# Side-chain changes in a nanobody against a YCII-related domain-containing protein

Target, a YCII-related domain-containing protein: MEFVVFYTLREGADRARVLEVYPRHKAYYEAFRAHGGGLLALGPFQTPDPAASSMGLFSSREDAERFIADDPFVLEGLAEPRVLEWNAVRFT

Starting nanobody: EVQLVESGGGVVQPGGSLRLSCVASRIIVGKTYMAWYRQTPGNQRDWLATILTSGITFYADSVKGRFTVSRDNAKNTVYLQMNSLRPEDTALYYCRDSKYKYWGQGTLVTVSS

Modelled complex:
Amino acid sequence: MEFVVFYTLREGADRARVLEVYPRHKAYYEAFRAHGGGLLALGPFQTPDPAASSMGLFSSREDAERFIADDPFVLEGLAEPRVLEWNAVRFT
Amino acid sequence: EVQLVESGGGVVQPGGSLRLSCVASRIIVGKTYMAWYRQTPGNQRDWLATILTSGITFYADSVKGRFTVSRDNAKNTVYLQMNSLRPEDTALYYCRDSKYKYWGQGTLVTVSS
């Protein structure tokens, strides 16, 4: 079971605001992983999509919920997260 | 009614150390996200460090390894330990409550030879 977080930008979240907050977001996800957080992958989509502008992949729902609760993009009101449960078939 | 009061600022020589304090009232520092910022004249406030309710800390690249944020829940106080201070660290330093978005009044740090 994989846990996906889709992020969508909230109304009023322009590029300047995102760039201002990004250094805090980066320092945050580095610290999260350094303290044993189950963040497996994170990043924006190459081409923006109406469903989400970025996503993260997590090893557990608990880690996904903890991550989004303290994410600077969420705390500053720039992004709205949603957690999806993904029954992935691994081919390796 | 939430108040954040910074103290501990002063004049220090390059390479010196200083410890700032932020005493909170009407909020519990262990139940909110506390951060430190600084500001030079004519510029916006720059984020420096954050301490989460969990105790996890993270820092801006410009201060990582030199500054340490911590808290004492019994005293309802957040600290910023500043080591290896440089002239460019001269600024007005603020603490901030990220959950309720309150600011303190600031404490001045001057690093000069």

The site is a helical surface where target Tyr28, Ala31 and Leu75 offer packing among the charged Arg24, Asp70 and Glu76. Residues are numbered sequentially along each chain, without an antibody numbering scheme. All structures and binding changes are computed, and none has been checked by measurement.

Each variant is compared with the parent sequence, the best design so far. All changes are in the nanobody.

## 1. p.Tyr59Asp

Tyr59, in CDR2, only grazes target Ala27. Predicted binding is reduced with aspartate, and no reliable pose emerges. So faint a contact does not explain the loss.

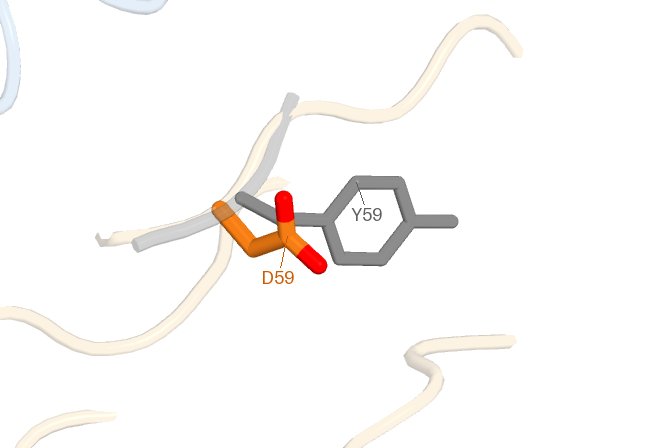
Close-up of p.Tyr59Asp, old side chain gray and new orange, with no target residue (blue in other close-ups) near enough to draw. The close-ups each come from a single predicted structure, whose polar contacts are dashed; the discussion ignores those that don't recur across predictions.

## 2. p.Leu52His

Leu52, in CDR2, rests against target Tyr28 and Asp70. Histidine is predicted to weaken binding and leaves the pose uncertain. Its rigid ring may be too broad for this space.

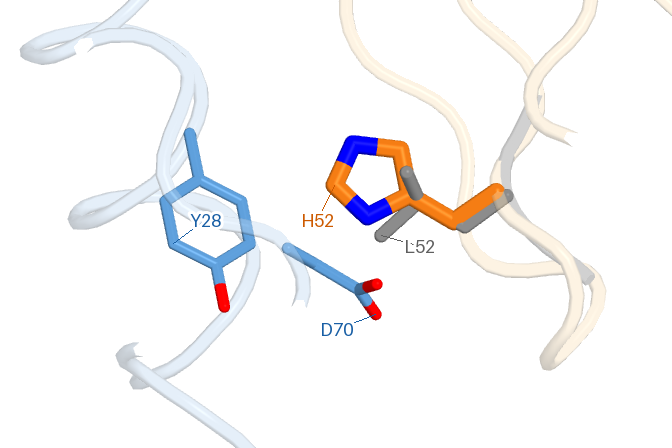
p.Leu52His laid onto the parent's pose, with target Tyr28 and Asp70.

## 3. p.Tyr33Trp + p.Phe58Trp

Tyr33, in CDR1, hydrogen-bonds to target Asp70 and lies against Leu75, while Phe58, in CDR2, covers target Ala27 and Tyr28. The variant is a poorer predicted binder, with no dependable placement. Either enlarged ring could crowd the interface.

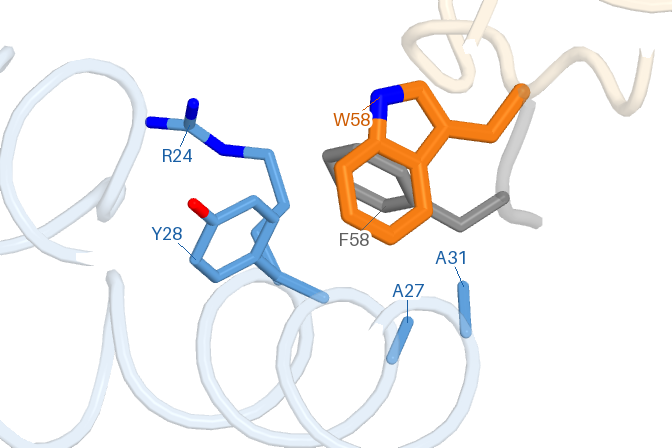
p.Phe58Trp with target Arg24, Ala27, Tyr28 and Ala31.

## 4. p.Ser98Glu

Ser98, in CDR3, has no lasting contact with the target. With glutamate, predicted binding is improved. Glu98 forms a salt bridge with target Arg24, which probably outweighs the repulsion from nearby target Glu76. This variant becomes the parent sequence.

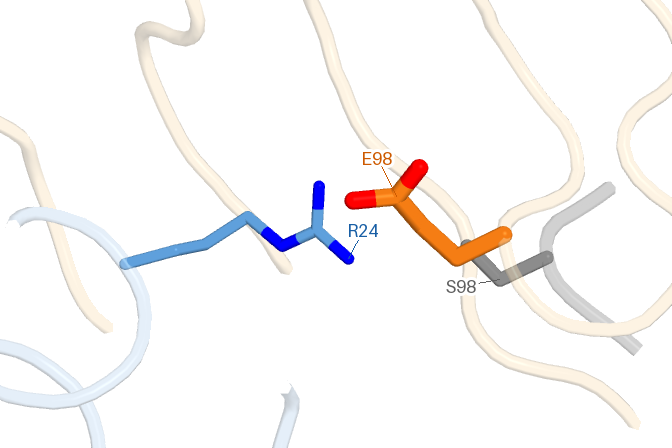
p.Ser98Glu with target Arg24.

## 5. p.Thr57Leu + p.Phe58Tyr

In CDR2, Thr57 brushes target Ala31, and Phe58 now lies across target Ala27, Tyr28 and Ala31. Predicted binding is essentially unchanged. Leu57 stays peripheral, Tyr58 keeps the same partners, and nanobody Trp47 gains contact with target Pro23. Preserving the six-membered ring plausibly preserves the fit. Neither change is carried forward.

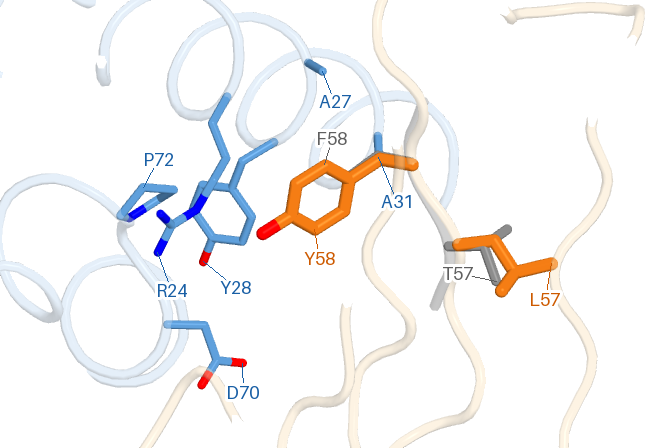
p.Thr57Leu + p.Phe58Tyr with target Arg24, Ala27, Tyr28, Ala31, Asp70 and Pro72.

## 6. p.Phe58Met + p.Lys101Tyr

Phe58 covers target Ala27, Tyr28 and Ala31, while Lys101, in CDR3, just reaches target Leu75 and Glu76. The predicted effect is strongly negative, and the pose is unresolved. Flexible methionine may replace a flat ring poorly, and losing a positive charge near target Glu76 could also matter.

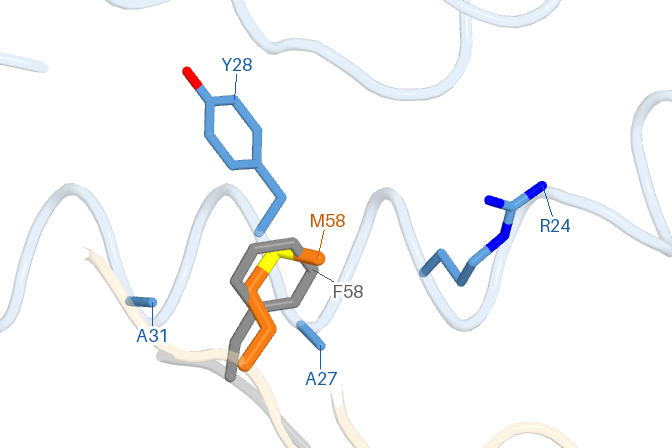
p.Phe58Met with target Arg24, Ala27, Tyr28 and Ala31.

## 7. p.Phe58Leu + p.Glu98Ser

These changes replace the ring over target Ala27, Tyr28 and Ala31, and the salt-bridge partner of target Arg24. The modelled interaction gets much weaker, with no trustworthy pose. Ser98 gives up the earlier predicted gain, and the size of the drop suggests that Leu58 adds a cost.

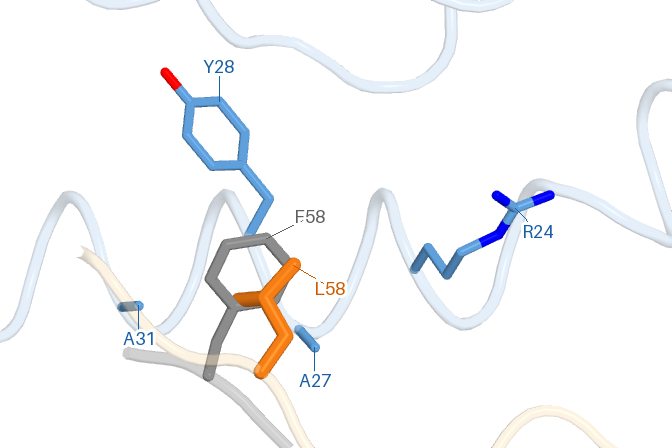
p.Phe58Leu with target Arg24, Ala27, Tyr28 and Ala31.

## 8. p.Tyr59Arg + p.Arg96Tyr

Tyr59 skims target Ala27. Arg96, in CDR3, forms a salt bridge with target Glu76 while sitting near the like-charged target Arg24. Predicted binding is reduced, and placement is uncertain. Losing the salt bridge is a plausible cause, but position 59 has already proved sensitive on its own.

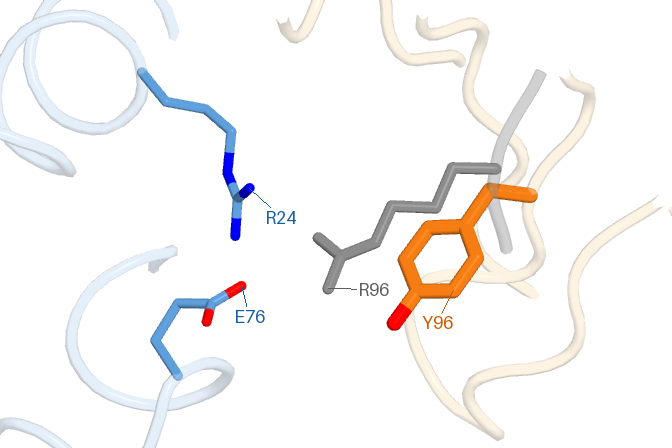
p.Arg96Tyr with target Arg24 and Glu76.

## 9. p.Phe58Pro + p.Tyr59Trp

Phe58 spans target Ala27, Tyr28 and Ala31, and its neighbor Tyr59 hardly meets target Ala27. The pair is predicted to weaken binding greatly and yields no reliable complex. Proline removes the aromatic face and may distort the strand, although Trp59 could share responsibility.

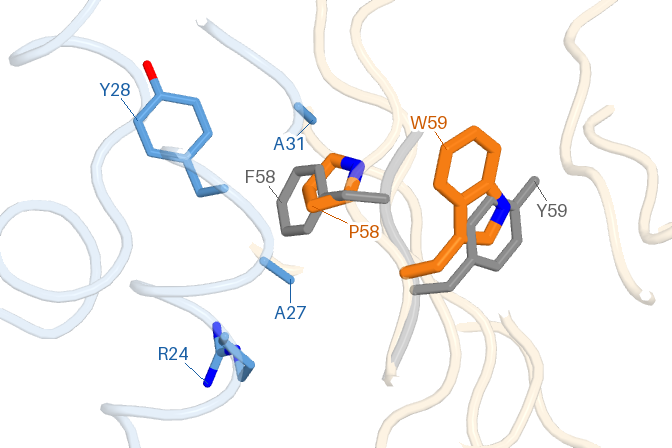
p.Phe58Pro + p.Tyr59Trp with target Arg24, Ala27, Tyr28 and Ala31.

## 10. p.Tyr33Pro + p.Leu52Thr

Tyr33 hydrogen-bonds to target Asp70 and presses against both it and Leu75. Leu52 contacts target Tyr28 and Asp70. The variant is a far better predicted binder.

Pro33 and Thr52 keep those packing partners, though position 33 loses its hydrogen bond. Nanobody Thr53 now hydrogen-bonds to target Asp70, Ile56 gains target Ala31 and Phe32, and Phe58 leaves target Ala31. Smaller side chains may let CDR2 settle closer, but neither change can be credited alone. Both enter the parent sequence.

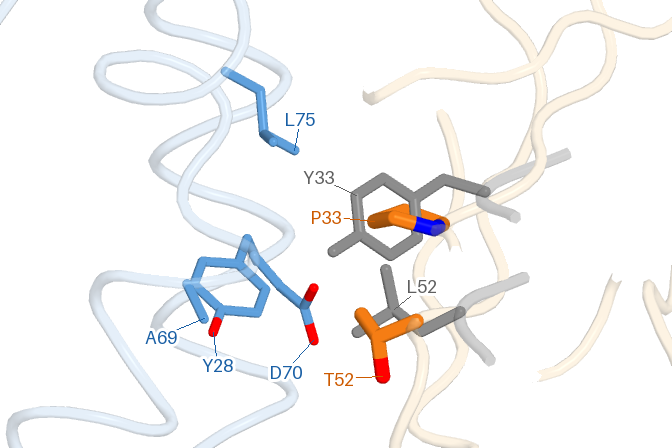
p.Tyr33Pro + p.Leu52Thr with target Tyr28, Ala69, Asp70 and Leu75.

## 11. p.Pro33Lys + p.Ile56Tyr

Pro33 sits against target Asp70 and Leu75, and Ile56, in CDR2, nestles among target Ala31, Phe32 and His35. Predicted binding is sharply reduced, with no settled pose. Both replacements are longer, and either could obstruct a close fit.

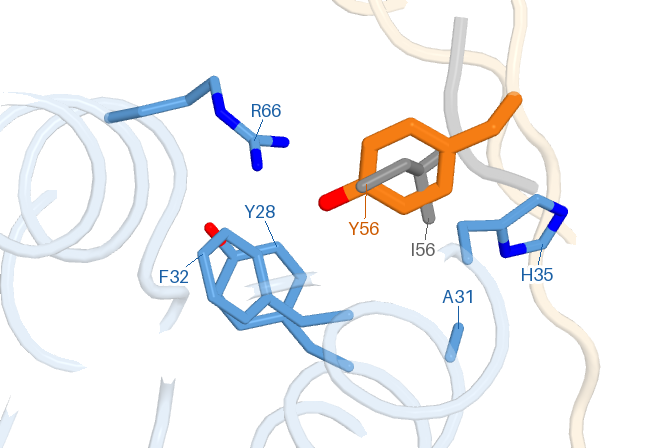
p.Ile56Tyr with target Tyr28, Ala31, Phe32, His35 and Arg66.

## 12. p.Phe58Trp

In this parent, Phe58 contacts target Ala27, Tyr28 and Pro72. With tryptophan, the modelled interaction gets much weaker. Trp58 keeps those partners and adds target Arg24 and Ala31, but nanobody Thr52 loses target Tyr28. The larger ring seems to gain contact at the expense of neighboring packing.

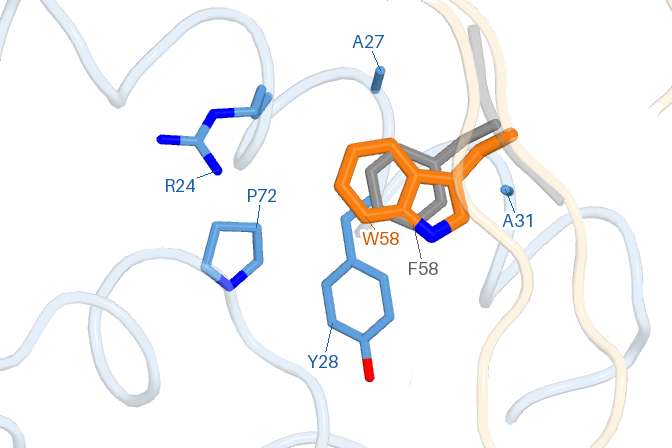
p.Phe58Trp with target Arg24, Ala27, Tyr28, Ala31 and Pro72.

## 13. p.Phe58Ile

Isoleucine replaces the same ring over target Ala27, Tyr28 and Pro72. The predicted effect is negative. Ile58 retains target Ala27 and Tyr28 but misses Pro72, suggesting that a hydrophobic side chain here also needs the ring's reach and shape.

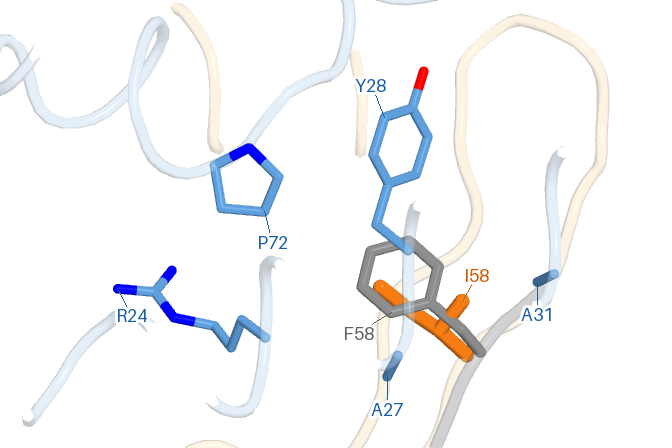
p.Phe58Ile with target Arg24, Ala27, Tyr28, Ala31 and Pro72.

## 14. p.Thr53Arg + p.Ser54Tyr

In CDR2, Thr53 hydrogen-bonds to target Asp70 through both backbone and side chain, while Ser54 only brushes target Arg66 and Asp70. The pair is predicted to strengthen binding.

Arg53 keeps the backbone bond, forms a salt bridge with target Asp70 and hydrogen-bonds to the backbone of target Ala69, packing against both residues. Tyr54 lies against target Arg66. Charge pairing and added surface could each help, and both changes join the parent sequence.

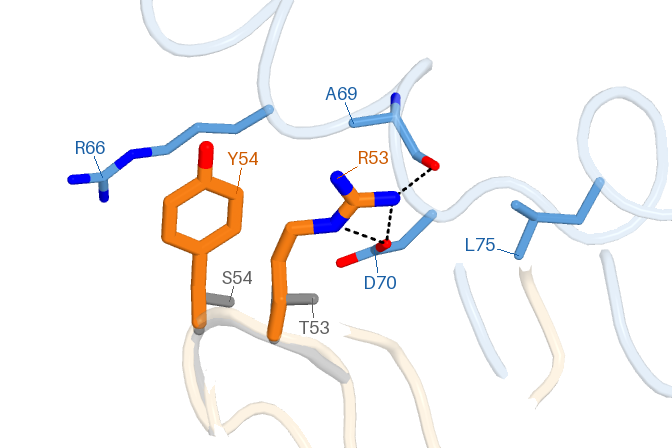
p.Thr53Arg + p.Ser54Tyr with target Arg66, Ala69, Asp70 and Leu75.

## 15. p.Pro33Lys + p.Glu98Leu

Pro33 contacts target Asp70 and Leu75, and Glu98 pairs with target Arg24 near target Glu76. The variant is a much poorer predicted binder, without a credible pose. Leucine cannot form the salt bridge, and lysine may again be too long. Their separate costs are unknown.

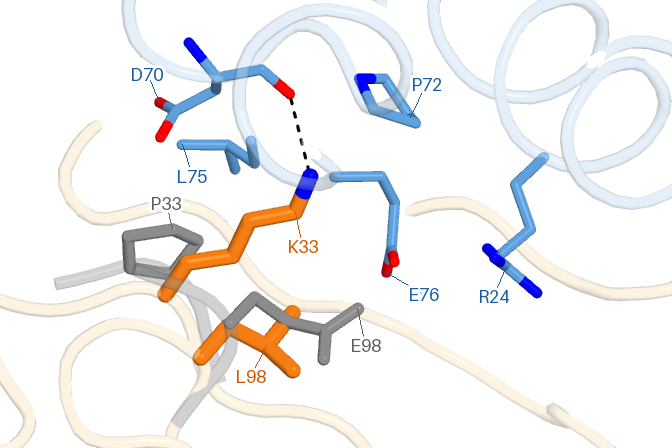
p.Pro33Lys + p.Glu98Leu with target Arg24, Asp70, Pro72, Leu75 and Glu76.

## 16. p.Thr52Leu + p.Phe58Ile

Thr52 touches target Tyr28 and Asp70, and Phe58 touches target Ala27, Tyr28 and Pro72. Predicted binding is greatly reduced. Leu52 loses target Asp70, and Ile58 loses target Pro72. Nanobody Arg53 also gives up its contacts with target Ala69 and its backbone bond to Asp70. The drop exceeds that for Ile58 alone in the previous parent, hinting that leucine holds the loop away.

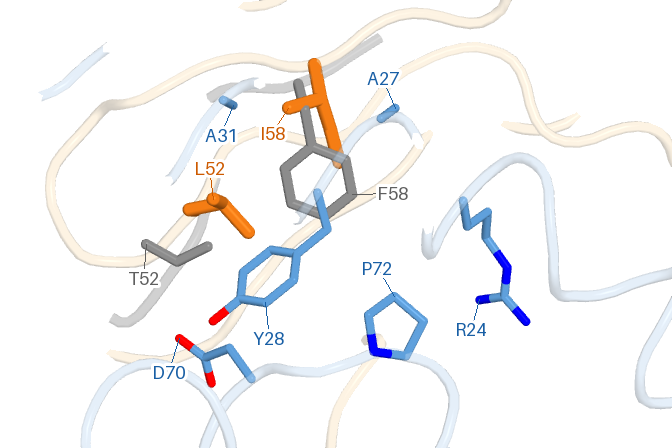
p.Thr52Leu + p.Phe58Ile with target Arg24, Ala27, Tyr28, Ala31, Asp70 and Pro72.

## 17. p.Pro33Ala + p.Arg53Thr

Pro33 rests on target Asp70 and Leu75, while Arg53 engages target Ala69 and Asp70. Predicted binding is about the same. Ala33 makes only faint contact, Thr53 hydrogen-bonds to target Asp70, and nanobody Tyr54 gains a hydrogen bond to target Tyr28 and packing on Tyr28 and Phe32. These gains may offset the losses, so neither proline nor arginine appears essential. The parent sequence stays.

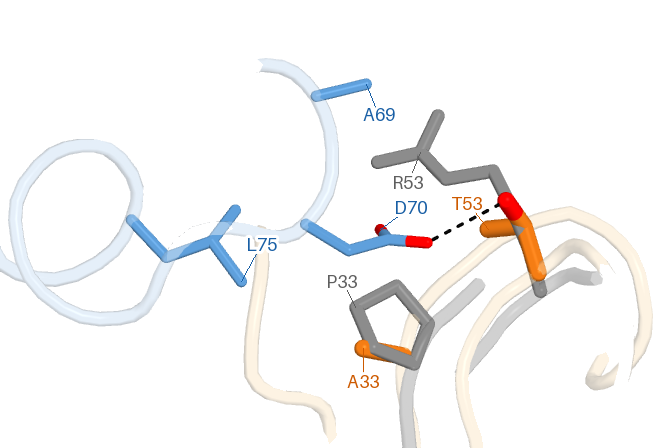
p.Pro33Ala + p.Arg53Thr with target Ala69, Asp70 and Leu75.

## The final design and what the target favors

Variant 14 is the best overall, carrying p.Tyr33Pro + p.Leu52Thr + p.Thr53Arg + p.Ser54Tyr + p.Ser98Glu. It is a far better predicted binder than the start, with a confidently modelled interface.

Final nanobody: EVQLVESGGGVVQPGGSLRLSCVASRIIVGKTPMAWYRQTPGNQRDWLATITRYGITFYADSVKGRFTVSRDNAKNTVYLQMNSLRPEDTALYYCRDEKYKYWGQGTLVTVSS

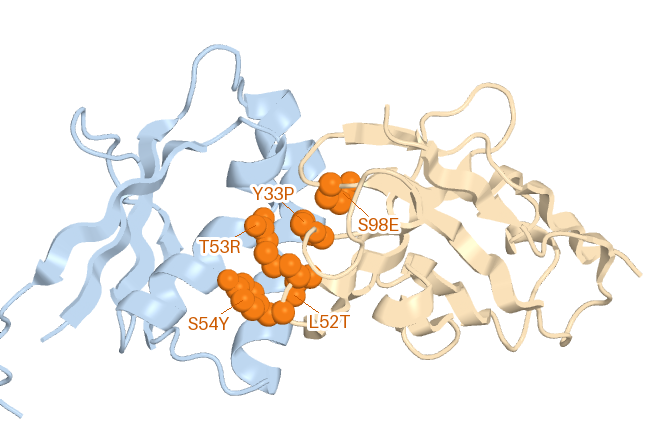
The final complex, target pale blue and nanobody pale orange, with side chains that differ from the start as orange spheres.

The predictions favor compact residues at nanobody positions 33 and 52, near target Asp70, and a hydrogen-bond donor, arginine or threonine, at 53. Tyr54 adds packing on target Arg66, and Ile56 fits among target Ala31, Phe32 and His35. Position 58 prefers phenylalanine over target Ala27, Tyr28 and Pro72, with tyrosine tolerated in an earlier parent.

Complementary charges are also favored: nanobody Glu98 faces target Arg24, and Arg96 faces target Glu76. Around them, nanobody Lys101 hydrogen-bonds to the backbone of target Leu75. In the framework, Tyr37 hydrogen-bonds to target Arg24 and Trp47 covers target Arg24 and Ala27, though neither was varied.

The predictions disfavor tryptophan or isoleucine at 58, histidine at 52 and aspartate at 59. Paired changes also argue, less directly, against other nonaromatic residues at 58, long or bulky replacements at 33 and 56, and removing the charges at 96 and 98.